Client: The target is an Hsp20/alpha crystallin family protein from Natrialbaceae: MSPSTFARTGAFRTRIVHDRDGDRVAFVVDAIPATADDVRVEAGSSRVRIRIRTDAREYDRTFPSPSGQYFTDERSAVLTNGILTVTVGTAGRPRP

The starting design is a 63-residue minibinder: SEEAEKYIKELAKEVAKVFYKIIGKKAADFMVNIGLILAKDYPEEAIEIFERMLKNPKFDRIR

In silico complex, binder last:
Amino acid sequence: MSPSTFARTGAFRTRIVHDRDGDRVAFVVDAIPATADDVRVEAGSSRVRIRIRTDAREYDRTFPSPSGQYFTDERSAVLTNGILTVTVGTAGRPRP
Amino acid sequence: SEEAEKYIKELAKEVAKVFYKIIGKKAADFMVNIGLILAKDYPEEAIEIFERMLKNPKFDRIR
């Protein structure tokens, strides 16, 4: 087994958390040893793209909005001790 | 793993206390809720995440 997941194998571990009560989605990434300069997040109404680039590894994931919903402007992205948390609000599509 | 879920709830409360003044009440409350949701399927991972946040409670804003 490899001594480290970011050396040759595996992706930065990613969990998607749906907050059913708060109408939000969080993307929680174990990004160690990335620093803030290694991370870029782009968010729009239909997608969130998370890119992490360190000397050893690259991570580039795009996540669509949930079915029947869109991502709102309520958004944040913070990195604390290697844990990247990207939070985006969600709402149902408006009626035509 | 019921003991782990209870421990996670206490960790999440401590995270909220520490981060309330740093990132605001709304964001800190969401961090607590994340921990509770994660604990259902990934209790050991939820513990690791909250303990790392508390170990060095600094943050960097991205974008």

How does it sit?

Consultant: All structures and binding effects here are computed, not measured. The binder's second helix lies across target strand residues R15, V17, D19 and A26. Its third helix forms salt bridges with target R13, R15 and D30, and its tail pairs backbone to backbone with target A77 and L79.

Client: Binder Y42, in a loop, rests against target R15. How would Y to Q at position 42 change engagement?

Consultant: It is predicted to weaken engagement. No reliable pose emerges, but glutamine probably cannot replace a flat ring lying against arginine.

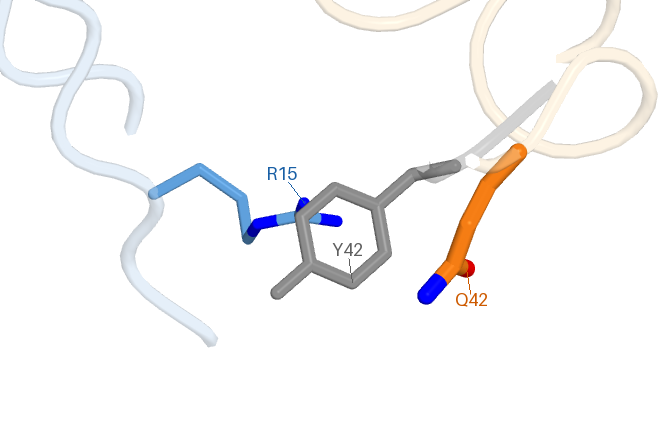
Y to Q at position 42 near target R15, with the old side chain gray, the new one orange and target residues blue. The close-ups each come from a single predicted structure, whose polar contacts are dashed; the text goes by what most predictions agree on, which may be fewer bonds.

Client: Binder K58, in the tail, makes a backbone hydrogen bond to target T80. Does K to Q at position 58 give a poorer binder than the running best?

Consultant: No, an equivalent one in the predictions. Glutamine only grazes target L79, T80 and N81, so that bond seems dispensable. The mutation is not kept.

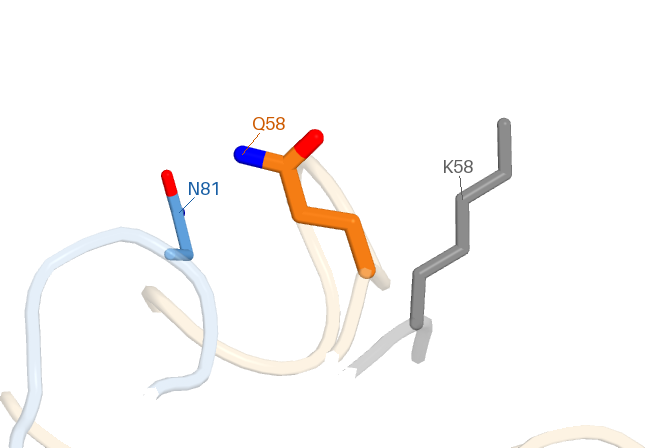
K to Q at position 58, with target N81.

Client: Binder L38, on the second helix, contacts target R15 and V17. Is L to E at position 38 harmful or helpful?

Consultant: Very harmful, as modelled. The pose is uncertain, but burying a charge against valine is probably costly.

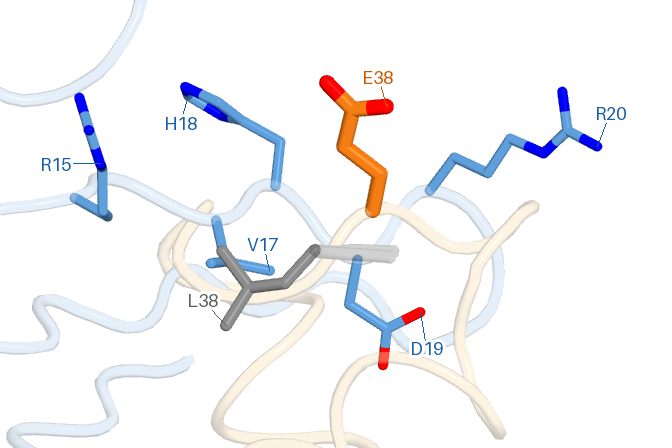
L to E at position 38, overlaid on the earlier pose, with target R15, V17 and D19.

Client: Binder E48, on the third helix, pairs with target R13 near D30. Binder D60 touches target A36 and bonds to L79's backbone. Rate E to K at position 48 with D to E at position 60: helps, hurts, or neutral?

Consultant: Hurts, by prediction, with no dependable pose. Lysine may repel target R13, but the two effects cannot be separated.

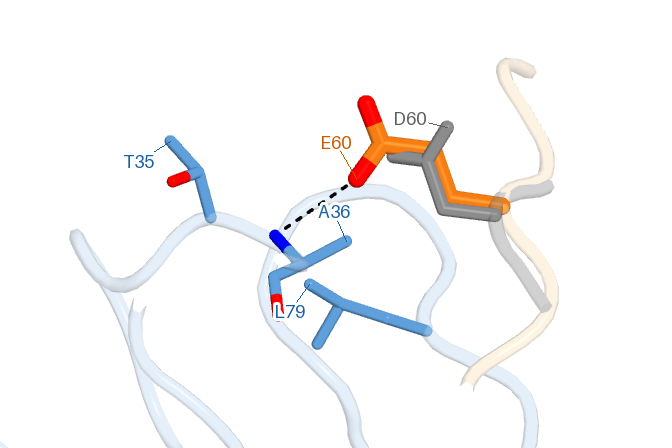
D to E at position 60, with target T35, A36 and L79.

Client: Binder E45, on the third helix, forms salt bridges with target R13 and R15. Does E to D at position 45 leave binding unchanged?

Consultant: Yes, predicted binding is about the same. Aspartate keeps the target R15 bridge and meets F6, perhaps offsetting the loss of both bridges to R13 and of binder M53's contact with target T80. The start remains the running best.

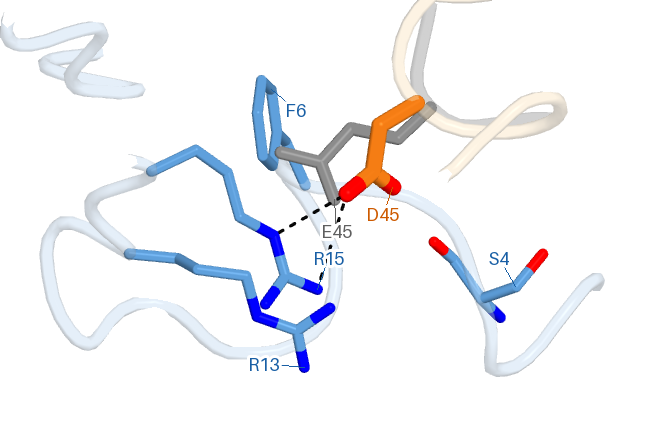
E to D at position 45, with target F6, R13 and R15.

Client: Binder E45 faces those two arginines, and binder D60 adjoins target A36 and L79. How would E to R at position 45 with D to I at position 60 change engagement?

Consultant: It greatly weakens computed engagement, and no trustworthy pose results. Repulsion between arginines is plausible, though neither mutation is isolated.

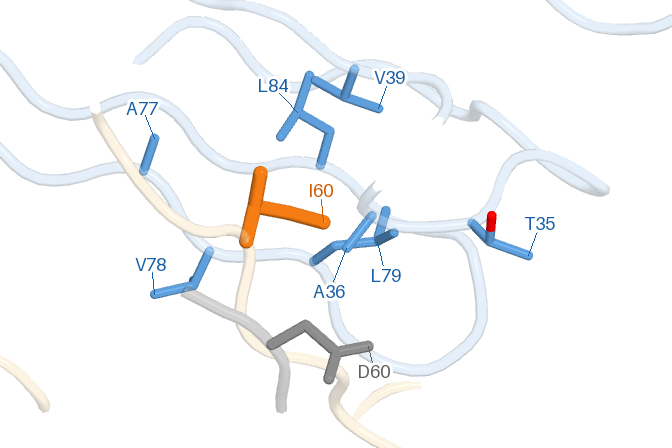
D to I at position 60, overlaid on the earlier pose, with target A36, V78 and L79.

Client: Binder K55, on the third helix, grazes target N81, and the terminal R63 hydrogen-bonds to target V41's backbone. Does K to E at position 55 with R to N at position 63 give a poorer binder?

Consultant: No, a far better predicted binder, and the new running best. E55 and N63 only brush target N81 and V41, respectively. Binder R52 now leans on target N81, while binder E45 packs less against target R15. These contacts don't explain the gain, and neither mutation can be credited alone.

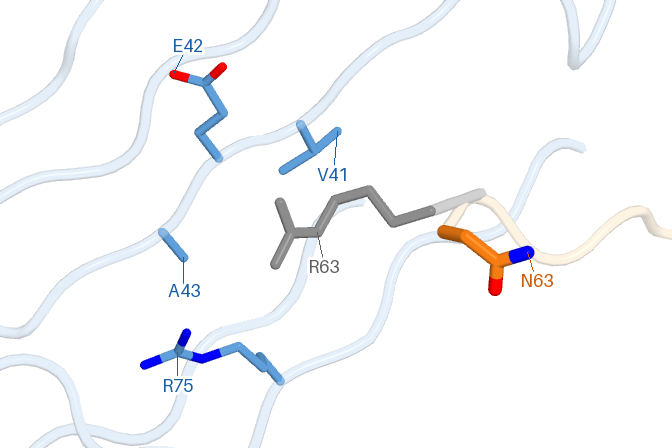
R to N at position 63, with target V41, E42 and R75.

Client: Binder F30, on the second helix, now contacts target R24 and T87. Is F to I at position 30 harmful or helpful?

Consultant: Helpful in the model, so it carries forward. Isoleucine touches only target R24, and binder R52's packing against target N81 lapses. The contacts leave the benefit unexplained.

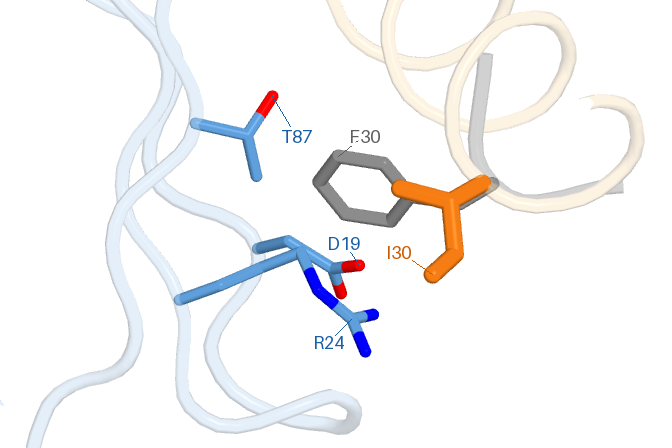
F to I at position 30, with target D19, R24 and T87.

Client: Binder A27, on the same helix, has no consistent target contact. Rate A to E at position 27: helps, hurts, or neutral?

Consultant: Helps, by prediction, and joins the running best. Glutamate skims target S76, and binder R52 settles against target N81 again. So light a touch offers no clear explanation.

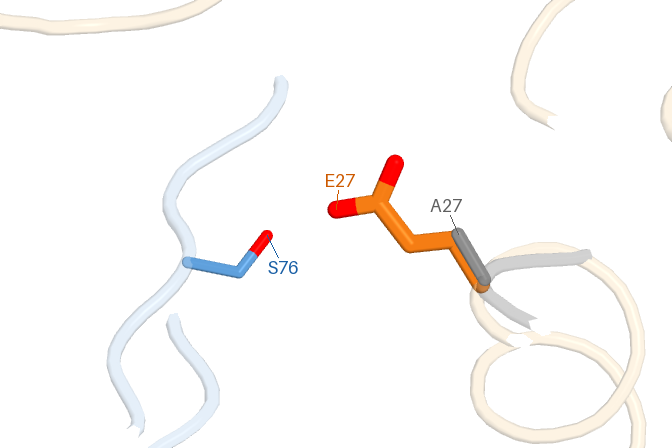
A to E at position 27, with target S76.

Client: Binder Y42 still lies against target R15. Does Y to S at position 42 leave binding unchanged?

Consultant: No, expected binding drops sharply. Serine makes no lasting contact, binder L38 loses target V17, and binder E48 loses target R13. The ring may steady this whole patch.

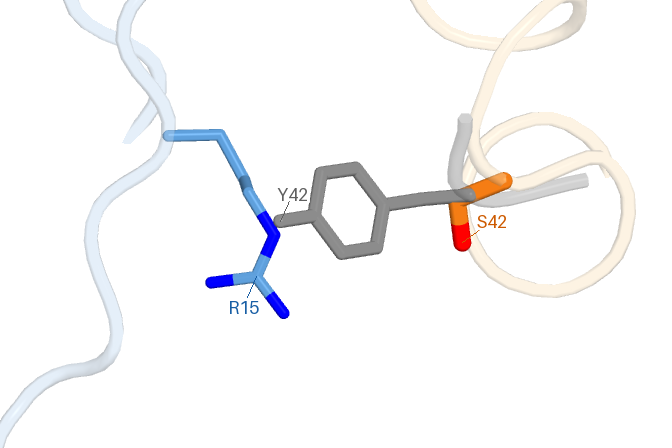
Y to S at position 42, with target R15.

Client: Binder I37, on the second helix, touches target V17 and D19. How would I to W at position 37 change engagement?

Consultant: It weakens modelled engagement. Tryptophan hydrogen-bonds to target D19 and D21 and touches R20, but leaves V17. That nonpolar contact apparently matters more than the added bonds.

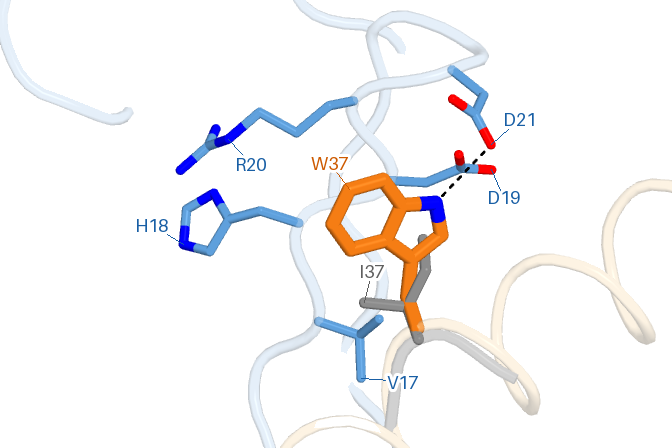
I to W at position 37, with target V17, D19, R20 and D21.

Client: Binder L38 sits against target R15 and V17. Does L to W at position 38 give a poorer binder?

Consultant: Yes, a far poorer one by prediction. Tryptophan keeps both contacts and adds target V28, but binder E45's packing and E48's salt bridge with target R13 disappear, as does binder R52's packing against target N81. Its bulk probably displaces the third helix.

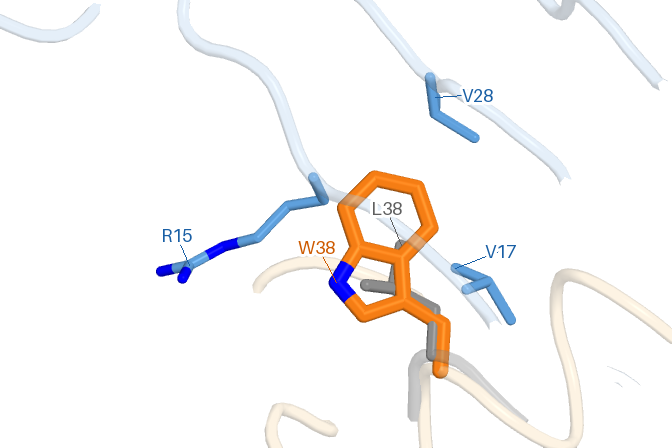
L to W at position 38, with target R15, V17 and V28.

Client: Binder D60 touches target A36 and pairs with L79's backbone. Is D to F at position 60 harmful or helpful?

Consultant: Neither; it is computed to be roughly neutral and is not kept. Both contacts persist, suggesting the backbone matters more here than the side chain.

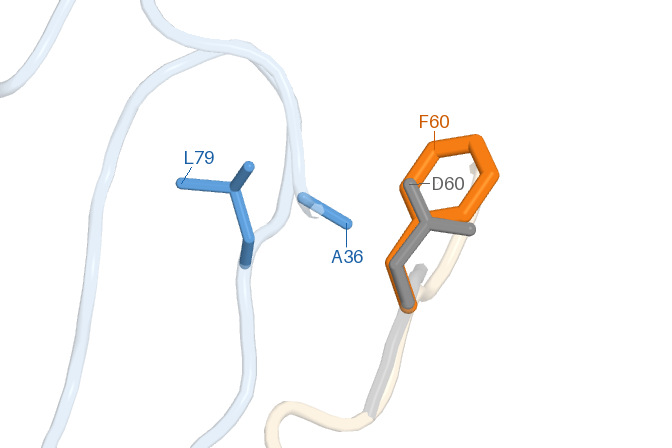
D to F at position 60, with target A36 and L79.

Client: Binder E48 bridges to target R13, close to the like charge of target D30. Rate E to D at position 48: helps, hurts, or neutral?

Consultant: Neutral in the predictions, so glutamate stays. Aspartate loses the bridge and remains near target D30, so this bridge alone seems to contribute little.

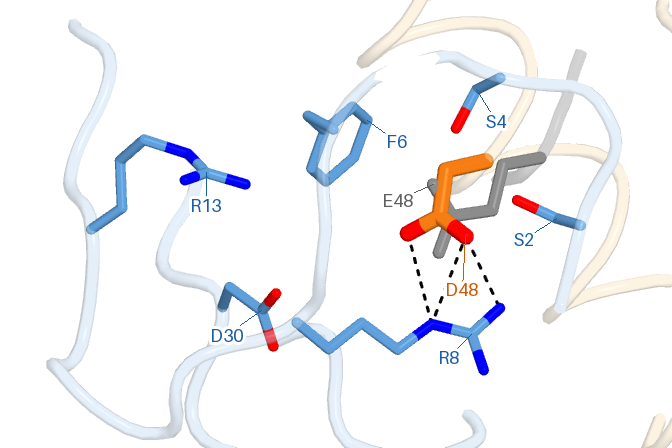
E to D at position 48, with target R13 and D30.

Client: Binder I30 contacts target R24. Does I to W at position 30 leave binding unchanged?

Consultant: Yes, essentially unchanged as modelled, so isoleucine stays. Tryptophan adds target E74, S76 and T87, and binder E27 and I62 gain packing, but binder N33 loses its hydrogen bond to target D19. These changes may cancel.

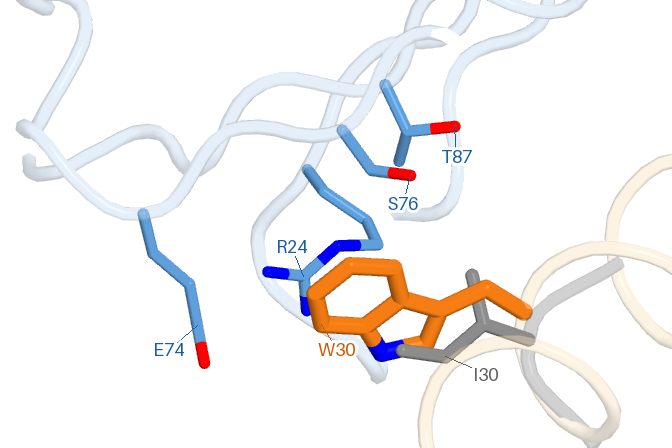
I to W at position 30, with target R24, E74, S76 and T87.

Client: Binder I34, on the second helix, meets target V17, A26 and T87, and binder Y42 meets target R15. Is I to W at position 34 with Y to W at position 42 harmful or helpful?

Consultant: Very harmful, by prediction. W42 retains target R15, while W34 spreads across more of the sheet and hydrogen-bonds to target T87. However, binder K26 loses target E74 and binder I30 loses target R24. Crowding is plausible, but neither mutation can be blamed alone.

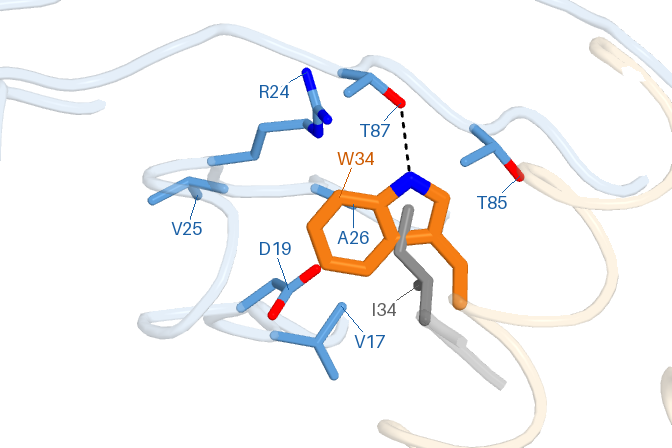
I to W at position 34, with target V17, R24, A26 and T87.

Client: Binder K26, on the second helix, forms a salt bridge with target E74. Does K to R at position 26 leave binding unchanged?

Consultant: Yes, predicted binding is about level, so lysine stays. Arginine approaches the like charge of target R24 but keeps the bridge, so either base seems adequate.

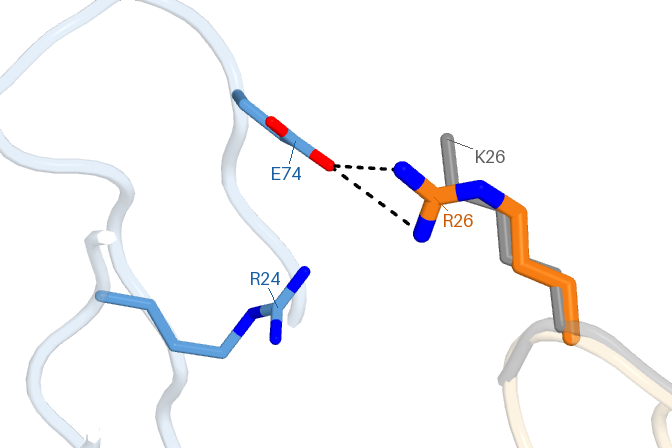
K to R at position 26, with target R24 and E74.

Client: Which candidate ranks best overall?

Consultant: The one combining A to E at position 27, F to I at position 30, K to E at position 55 and R to N at position 63. Its modelled interface is confident, and it is predicted to bind far better than the start: SEEAEKYIKELAKEVAKVFYKIIGKKEADIMVNIGLILAKDYPEEAIEIFERMLENPKFDRIN

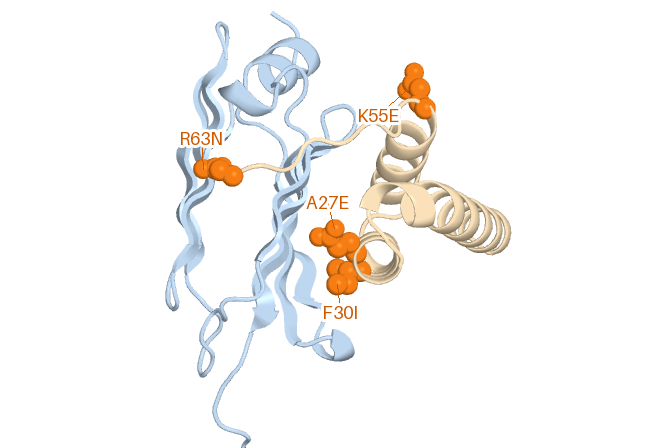
The final complex, with the target pale blue, the binder pale orange and side chains differing from the start as orange spheres.

Client: What does this target want from a binder?

Consultant: The predictions favor medium-sized nonpolar side chains at binder positions 34, 37 and 38, around target V17, and tyrosine at 42 against target R15. At binder position 30, isoleucine beats phenylalanine, and tryptophan matches isoleucine.

The favored design has an acid at 45 facing target R13 and R15, a base at 26 facing target E74, and arginine at 52, never varied, facing target D30. Its tail pairs with target L79 and A77 through the backbone at positions 60 and 62. Binder E27 is favored, as are E55 and N63 together.

The predictions argue against glutamate at binder position 38, tryptophan at 37 or 38, and glutamine or serine at 42. Positive charge at 45 or 48 and tryptophan at 34 or 42 also look risky, though that evidence comes only from paired mutations.